# Mutating a nanobody against a DUF2492 family protein from Bacteroidota

Target sequence: MNQLHIHEVLRMMQETQKSYLNKTDFMADIQQRFGAETHFYACSNNDMDASAAFDFLIRKGKIGINPQEVIAIDPQMTLCDDEHPHEHEENN

Starting nanobody, numbered sequentially along the chain: DVQLQASGGGSVQAGGSLRLSCVASQNIFNLFALGWYRQVPGSQRERVALILNGRTDYAGSVEGRFTISRDNAKNSIYLQMNNLKPEDSAVYYCRALYDRDYWGQGTQVTVSS

Computed backbone of the complex, before any changes:
Amino acid sequence: MNQLHIHEVLRMMQETQKSYLNKTDFMADIQQRFGAETHFYACSNNDMDASAAFDFLIRKGKIGINPQEVIAIDPQMTLCDDEHPHEHEENN
Amino acid sequence: DVQLQASGGGSVQAGGSLRLSCVASQNIFNLFALGWYRQVPGSQRERVALILNGRTDYAGSVEGRFTISRDNAKNSIYLQMNNLKPEDSAVYYCRALYDRDYWGQGTQVTVSS
């Protein structure tokens, strides 16, 4: 099982300006780009598939629905803030 | 597959109030985005109100007059619409973003001047 830091997903979305219609669209693209068996980790969660990664990124406020009605990186997101309750005001 | 059933539309005089309801066929309201959208014939569907991860967002034209809320025990979201204006006349659709994008069938709101 291949594991990548969740930051790699955020970096990809930021660098390619990628957006998604819904969770299924996100999962399909993540699995195509990183491999269907690739899992992800962050400081507060050490094992996520693409589905759990989507839920994590939404909960942490890293991605959301923008004015163009697509799921994209939150413009105020930070790449490593899942362990700081104060800095997670946008995240939950 | 999630089904959304919107209701509560009707005709009302300007200045009046209506409350829209949307009932989901399963418990989806712990997860993602829930919202109300509206559409006037010949125009694009526009966002009126959204709940995303505990945060709410409103279109500027309805802020202060409309309130989105949810009741997880009833699998429902609501739109309380106060001080209604003729330009609020539209078909209102509820939306839930879960594994995919789900839309209700819409409910007509007509505001007479």
């Amino acid at each position: 099982m291949n594991q990548l830091h969740i930051h790699e997903v955020l970096r990809m979305m930021q660098e390619t300006q990628k957006s998604y219609l819904n969770k299924t669209d996100f999962m399909a693209d993540i699995q195509q780009r990183f491999g269907a068996e690739t899992h992800f980790y962050a400081c507060s969660n050490n094992d996520m598939d693409a589905s759990a990664a989507f839920d994590f990124l939404i909960r942490k406020g890293k991605i959301g629905i923008n004015p163009q009605e697509v799921i994209a990186i939150d413009p105020q997101m930070t790449l490593c803030d899942d362990e700081h309750p104060h800095e997670h005001e946008e995240n939950n | 597959d999630v089904q959304l059933q919107a209701s509560g539309g009707g005709s009302v005089q300007a200045g009046g109030s209506l409350r829209l309801s949307c009932v989901a066929s399963q418990n989806i309201f712990n997860l993602f985005a829930l919202g109300w959208y509206r559409q006037v014939p010949g125009s694009q569907r526009e966002r009126v109100a959204l709940i995303l991860n505990g945060r709410t967002d409103y279109a500027g034209s309805v802020e202060g007059r409309f309130t989105i809320s949810r009741d997880n025990a009833k699998n429902s979201i609501y739109l309380q619409m106060n001080n209604l204006k003729p330009e609020d006349s539209a078909v209102y659709y509820c939306r839930a973003l879960y594994d995919r994008d789900y839309w209700g069938q819409g409910t007509q709101v007509t505001v007479s001047s």

All structures and binding outcomes here are computational predictions, and none was measured.

## Mutant 1: positions 95, 98 and 100

In this model, tryptophan in place of Arg95 and glutamate in place of both Tyr98 and Arg100 appeared to leave the nanobody worse at binding the target. In the starting design, Arg95 formed a salt bridge with target Glu69, while its CDR3 neighbours Tyr98 and Arg100 only grazed target residues 22 to 24. The mutant could not be placed reliably on the target. Tryptophan cannot supply the positive half of that salt bridge, which is a plausible cause, although the glutamates may have contributed. The starting design remained the parent.

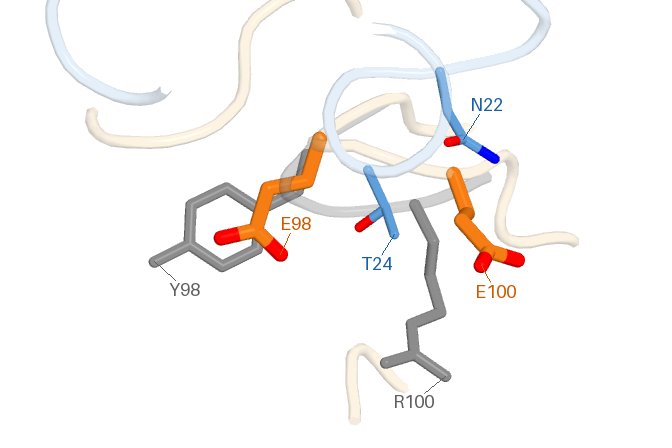
Glutamate in place of Tyr98 and Arg100, overlaid on the parent's pose near target Asn22 and Thr24, with old side chains gray, new ones orange and target residues blue. Each close-up shows one of several predicted models, with close polar atoms joined by dashes; only those that persist from model to model count as bonds in the text.

## Mutant 2: positions 31 and 100

With phenylalanine in place of Leu31 and tyrosine in place of Arg100, predicted binding improved. In CDR1, Leu31 had brushed target Ile58, and Phe31 found no lasting contact. In CDR3, Tyr100 settled against target Thr24, which the arginine had hardly reached. The nanobody's Phe32 also gained contact with target Ile71.

A flat ring may suit the threonine's small surface better than a flexible, charged chain, but neither mutation was tested alone. Both were carried forward in the new parent.

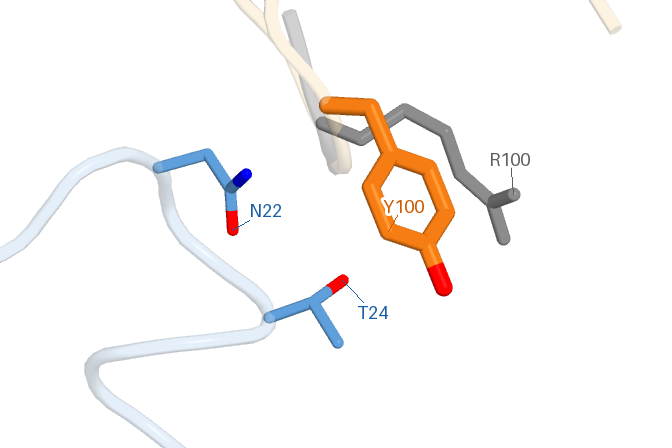
Tyrosine in place of Arg100, with target Asn22 and Thr24.

## Mutant 3: positions 32 and 95

With tryptophan in place of Phe32 and histidine in place of Arg95, binding was predicted to be far worse. The parent's Phe32, in CDR1, lay against a hydrophobic patch made of target Phe54, Ile58, Ile65 and Ile71, and Arg95 paired with target Glu69. The mutant had no dependable binding pose. Tryptophan may be too large for that patch, and histidine is shorter than arginine and mostly uncharged at neutral pH. Either could account for the result, and neither was kept.

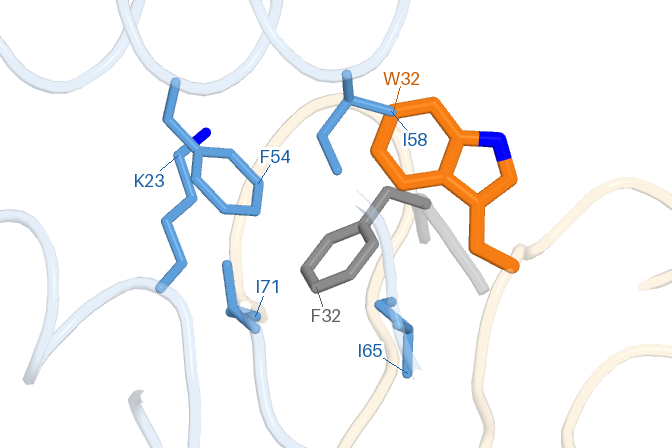
Tryptophan in place of Phe32, with target Lys23, Phe54, Ile58, Ile65 and Ile71.

## Mutant 4: position 95

In the mutant with glycine in place of Arg95, modelled recognition of the target was far poorer. Glycine removed the side chain that had paired with target Glu69, and the model no longer settled on a complex. This single mutation showed that Arg95 mattered in its own right, most likely through the salt bridge, though glycine could also have loosened the base of CDR3. The parent kept its arginine.

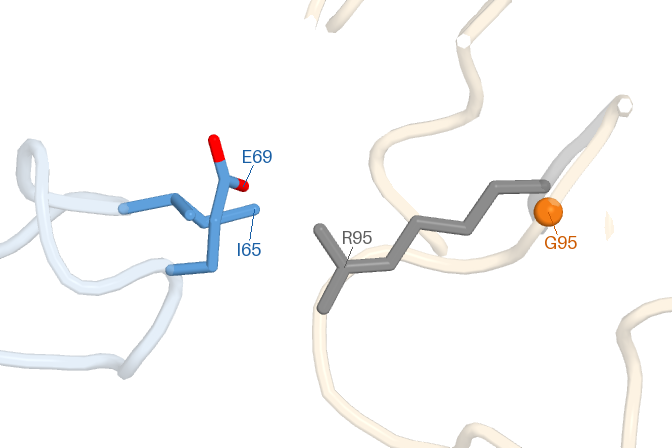
Glycine in place of Arg95, overlaid on the parent's pose beside target Ile65 and Glu69.

## Mutant 5: position 99

The nanobody was next given arginine in place of Asp99, and its predicted affinity fell sharply. This CDR3 aspartate had used its backbone to hydrogen-bond with target Thr24, including a main-chain to main-chain bond. No reliable pose emerged with arginine.

Arginine has the same backbone atoms, so the contacts alone did not explain the loss. The aspartate may have helped shape the loop, or a long positive side chain may have been unwelcome near target Lys23. The mutation was dropped.

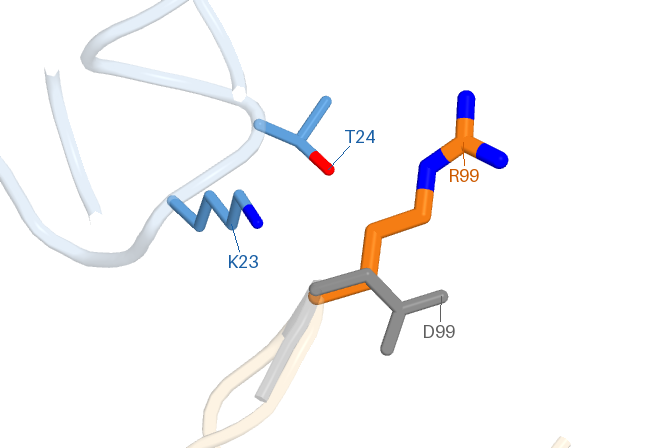
Arginine in place of Asp99, overlaid on the parent's pose beside target Lys23 and Thr24.

## Mutant 6: position 101

In this model, tyrosine in place of Asp101 appeared to make the nanobody a far poorer binder. The aspartate, late in CDR3, had made only glancing contact with target Asn22, yet the mutant could not be positioned with any confidence. Losing so light a contact hardly accounted for that. Perhaps the large ring crowded the interface or disturbed the loop. The parent was unchanged.

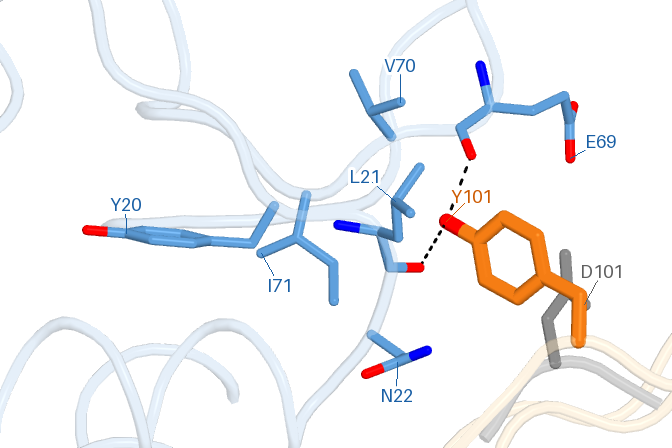
Tyrosine in place of Asp101, with target Tyr20, Leu21, Asn22, Glu69, Val70 and Ile71.

## Mutant 7: positions 32, 98 and 100

After leucine in place of Phe32, arginine in place of Tyr98 and serine in place of Tyr100, predicted binding was greatly reduced. The model found no convincing arrangement of the two proteins. Leucine offers less surface than phenylalanine to the target's hydrophobic patch, and serine lacks the ring that had rested on target Thr24. Arginine also brought a positive charge to a position that had skimmed target Lys23. These possible costs could not be separated, and all three mutations were discarded.

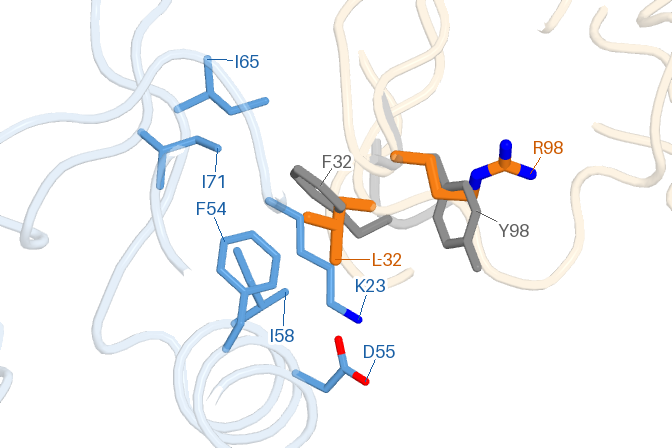
Leucine in place of Phe32 and arginine in place of Tyr98, overlaid on the parent's pose with target Lys23, Phe54, Asp55, Ile58, Ile65 and Ile71.

## Mutant 8: position 98

With glycine in place of Tyr98, computed binding to the target was better. The tyrosine had scarcely met target Lys23, whereas Gly98 formed a main-chain hydrogen bond with that residue's backbone. Glycine can adopt backbone angles that other residues find costly, which may have let CDR3 lie closer to the target.

The gain came despite two losses: the nanobody's Asn53 gave up its hydrogen bond to the backbone of target Ile58, and its Leu97 lost contact with target Ile71. This mutant became the parent.

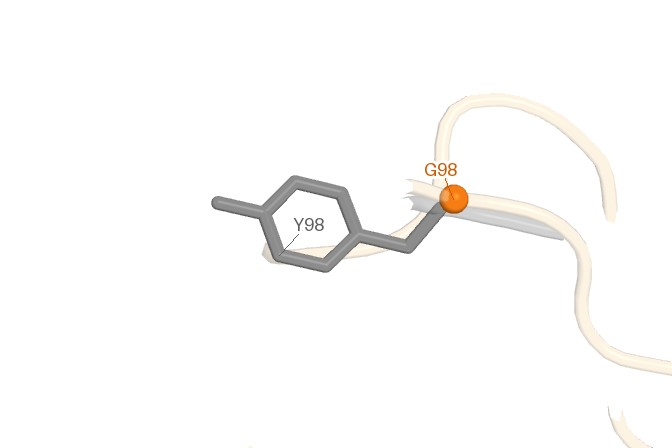
Glycine in place of Tyr98, with no target residue drawn.

## Mutant 9: position 99

In the mutant with leucine in place of Asp99, predicted recognition of the target was much poorer. The parent's backbone hydrogen bonds to target Thr24 gave way to a complex that the model could not pin down. Leucine is uncharged and close to aspartate in size, so charge repulsion or length could not explain both this and the arginine result. More likely, aspartate itself supplied something, perhaps support for the loop's shape. Asp99 stayed.

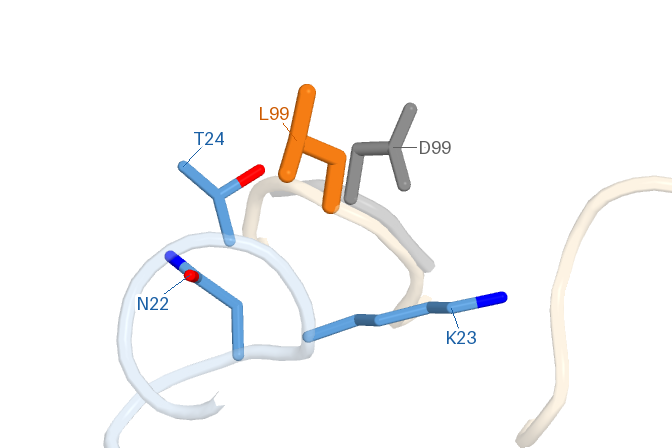
Leucine in place of Asp99, overlaid on the parent's pose beside target Asn22, Lys23 and Thr24.

## Mutant 10: position 57

Glutamate in place of Asp57 lengthened a CDR2 side chain, and predicted affinity rose. Neither residue held a steady contact with the target. The new interaction was elsewhere, a hydrogen bond from the nanobody's framework Arg47 to the backbone of target Asn66. The longer acid may have repositioned that arginine, but the contacts gave no direct explanation. Glu57 was carried forward.

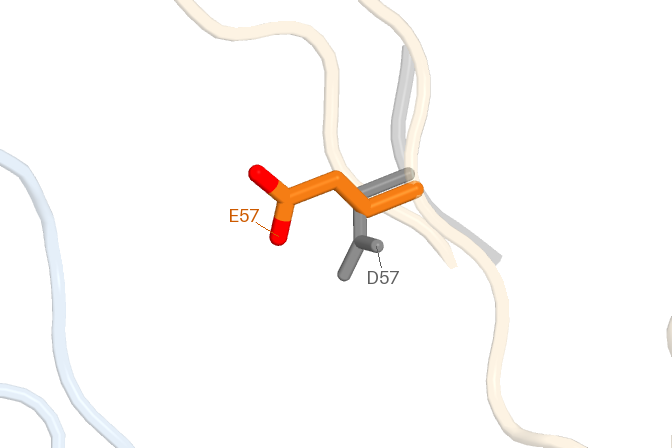
Glutamate in place of Asp57, with no target residue close enough to draw.

## Mutant 11: positions 29 and 101

In this model, aspartate in place of Phe29 and asparagine in place of Asp101 appeared to leave binding about the same. Position 29, in CDR1, stayed out of steady contact with the target, and Asn101 grazed target Asn22 just as the aspartate had. Unless the two effects cancelled, position 101 did not need its negative charge, which would point toward bulk as the trouble with tyrosine there. The parent was retained.

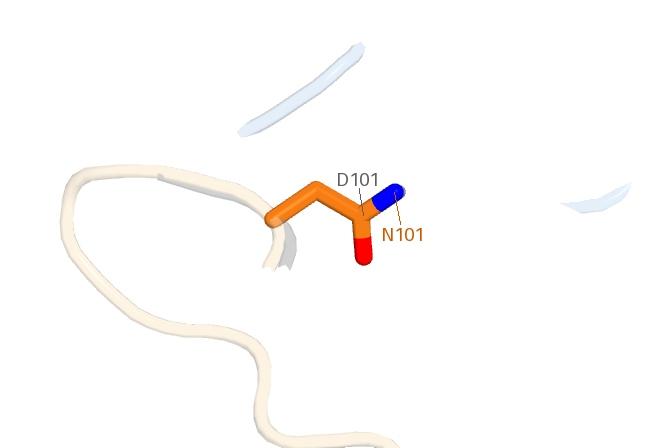
Asparagine in place of Asp101, with no target residue close enough to draw.

## Mutant 12: positions 50, 55 and 99

Predicted binding dropped steeply after three mutations: phenylalanine in place of Leu50, valine in place of Arg55 and isoleucine in place of Asp99. In the parent's CDR2, Leu50 had rested against target Ile65 and Arg55 had just reached target Gly61, while Asp99 held target Thr24 through its backbone. The mutant yielded no trustworthy pose. Given the earlier results at position 99, losing the aspartate may have been enough, so little could be concluded about the CDR2 mutations. None was kept.

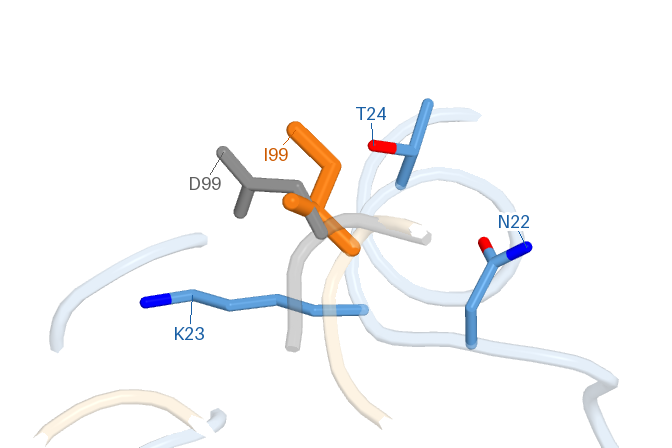
Isoleucine in place of Asp99, overlaid on the parent's pose beside target Asn22, Lys23 and Thr24.

## Mutant 13: positions 53, 97 and 101

With glycine in place of Asn53, tyrosine in place of Leu97 and asparagine in place of Asp101, modelled binding was better. In CDR3, Leu97 had lain against target Asn22 and Ile65. Tyr97 kept the Ile65 contact and added a hydrogen bond to target Glu69, a good match for a hydrophobic ring tipped with a hydroxyl. Asn101, whose amide can donate hydrogen bonds, now bonded to the backbone of target Leu21.

In CDR2, Gly53 only brushed target Ile58 and Arg59, where the asparagine had sat snugly, but the nanobody's Arg55 gained a hydrogen bond to the backbone of target Arg59. Its Arg47 lost the bond to target Asn66, and its Leu50 lost contact with target Ile65. The credit belonged to the three mutations as a set, and all entered the new parent.

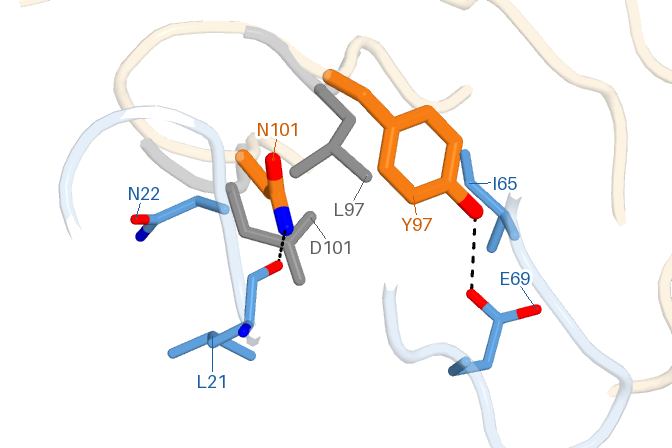
Tyrosine in place of Leu97 and asparagine in place of Asp101, with target Leu21, Asn22, Ile65 and Glu69.

## Mutant 14: position 97

In the mutant with isoleucine in place of Tyr97, predicted recognition of the target was poorer. Isoleucine could not hydrogen-bond to target Glu69 and made only faint contact with target Ile65. The nanobody's Leu50 regained its contact with that Ile65, but its Phe32 lost one. This single mutation suggested that the tyrosine's reach and hydroxyl suited the site better than a short, purely hydrophobic side chain. Tyr97 stayed.

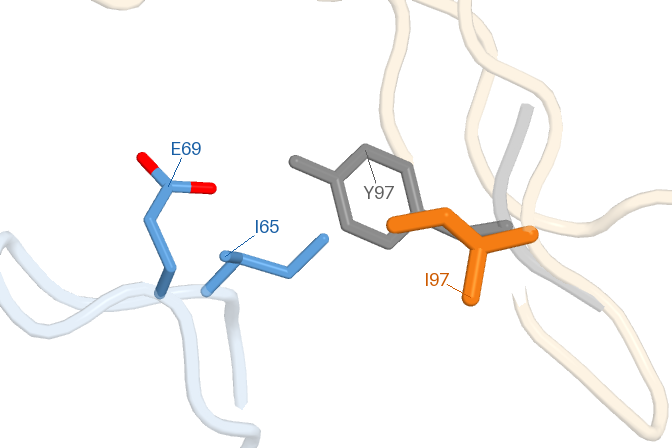
Isoleucine in place of Tyr97, with target Ile65 and Glu69.

## Mutant 15: positions 52 and 95

The nanobody received asparagine in place of Leu52 and phenylalanine in place of Arg95, and its computed affinity fell a long way. Leu52, in CDR2, had nestled against target Ile58 and Ile65, and Arg95 had paired with target Glu69. The mutant's pose was left unresolved. A polar amide is a poor partner for two isoleucines, but every earlier mutant lacking Arg95 had also lost its pose, so the cost at position 52 remained unknown. The parent stood.

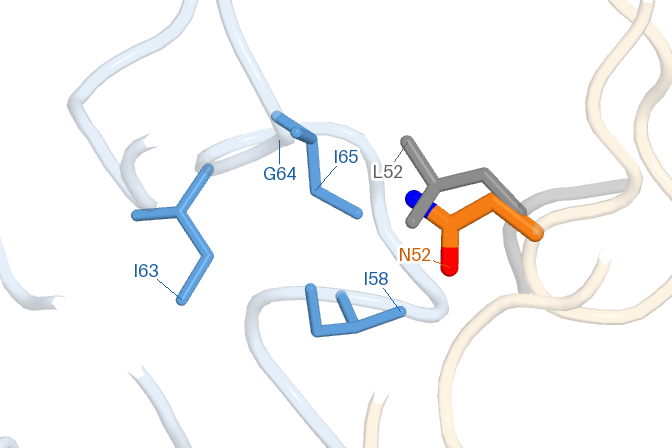
Asparagine in place of Leu52, overlaid on the parent's pose with target Ile58, Ile63, Gly64 and Ile65.

## Mutant 16: positions 55, 95 and 97

In this model, aspartate in place of Arg55, lysine in place of Arg95 and isoleucine in place of Tyr97 appeared to weaken binding. Arg55 had hydrogen-bonded to the backbone of target Ile58 and Arg59, whereas Asp55, a poor partner for backbone carbonyls, made no lasting contact. Ile97 again lost the bond to target Glu69 and only skimmed target Ile65.

Lys95, however, preserved the salt bridge to target Glu69. It was the only replacement for Arg95 that still gave a defined pose, which supported a need for positive charge there. Since Ile97 had been detrimental alone, the decline could not be pinned on the other two mutations. None was adopted.

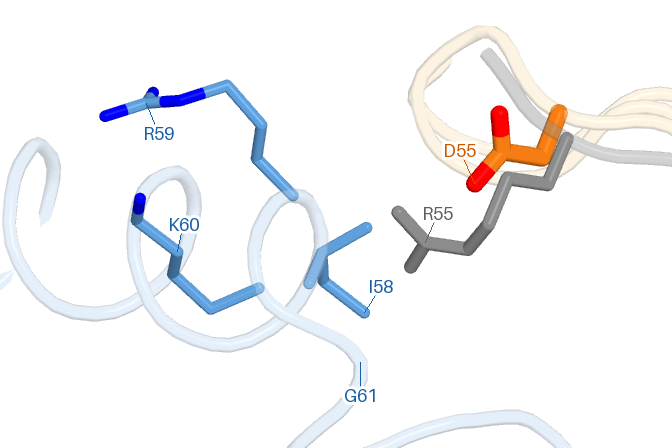
Aspartate in place of Arg55, with target Ile58, Arg59, Lys60 and Gly61.

## The best design

Mutant 13 was the best overall, with a confidently modelled interface and far better predicted binding than the starting nanobody. It carried the new residues Phe31, Gly53, Glu57, Tyr97, Gly98, Tyr100 and Asn101.

Final sequence: DVQLQASGGGSVQAGGSLRLSCVASQNIFNFFALGWYRQVPGSQRERVALILGGRTEYAGSVEGRFTISRDNAKNSIYLQMNNLKPEDSAVYYCRAYGDYNYWGQGTQVTVSS

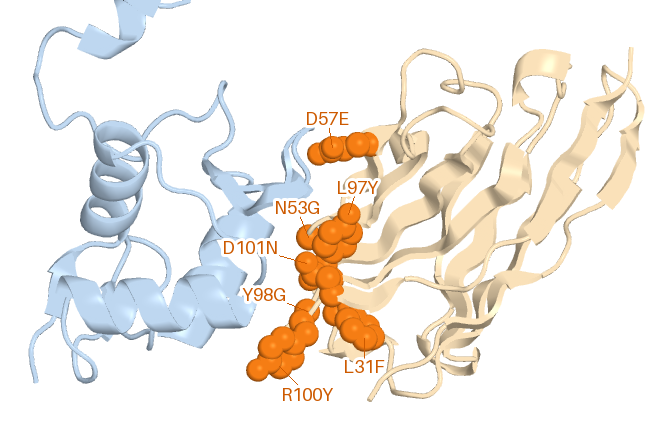
The whole final complex, with the target pale blue, the nanobody pale orange and the side chains that differ from the start as orange spheres.

## What this target wants from a binder

The predictions favored surrounding target Glu69 with positive charges and hydrogen-bond donors. The nanobody's Arg47 and Arg95 supplied salt bridges, and its Tyr37 and Tyr97 supplied hydrogen bonds. Beside that site, the target's hydrophobic patch of Phe54, Ile58, Ile65 and Ile71 was covered by the nanobody's Phe32, Leu52 and Tyr97. Positions 32 and 52 were only changed alongside others, so keeping them is the cautious reading.

The predictions also favored hydrogen bonds to the target's backbone. Along target residues 21 to 24, these came from the nanobody's flexible Gly98, Asp99 and small polar Asn101, with the Tyr100 ring against target Thr24. The nanobody's Arg55 bonded to the backbone of target Ile58 and Arg59, and its Arg47 to that of target Ile65. Away from the interface, glutamate was preferred to aspartate at nanobody position 57.

On the same computed evidence, the things to avoid in the nanobody were an uncharged residue at 95, isoleucine at 97, a bulky ring at 101, and exchanging Asp99 for a basic or hydrophobic residue.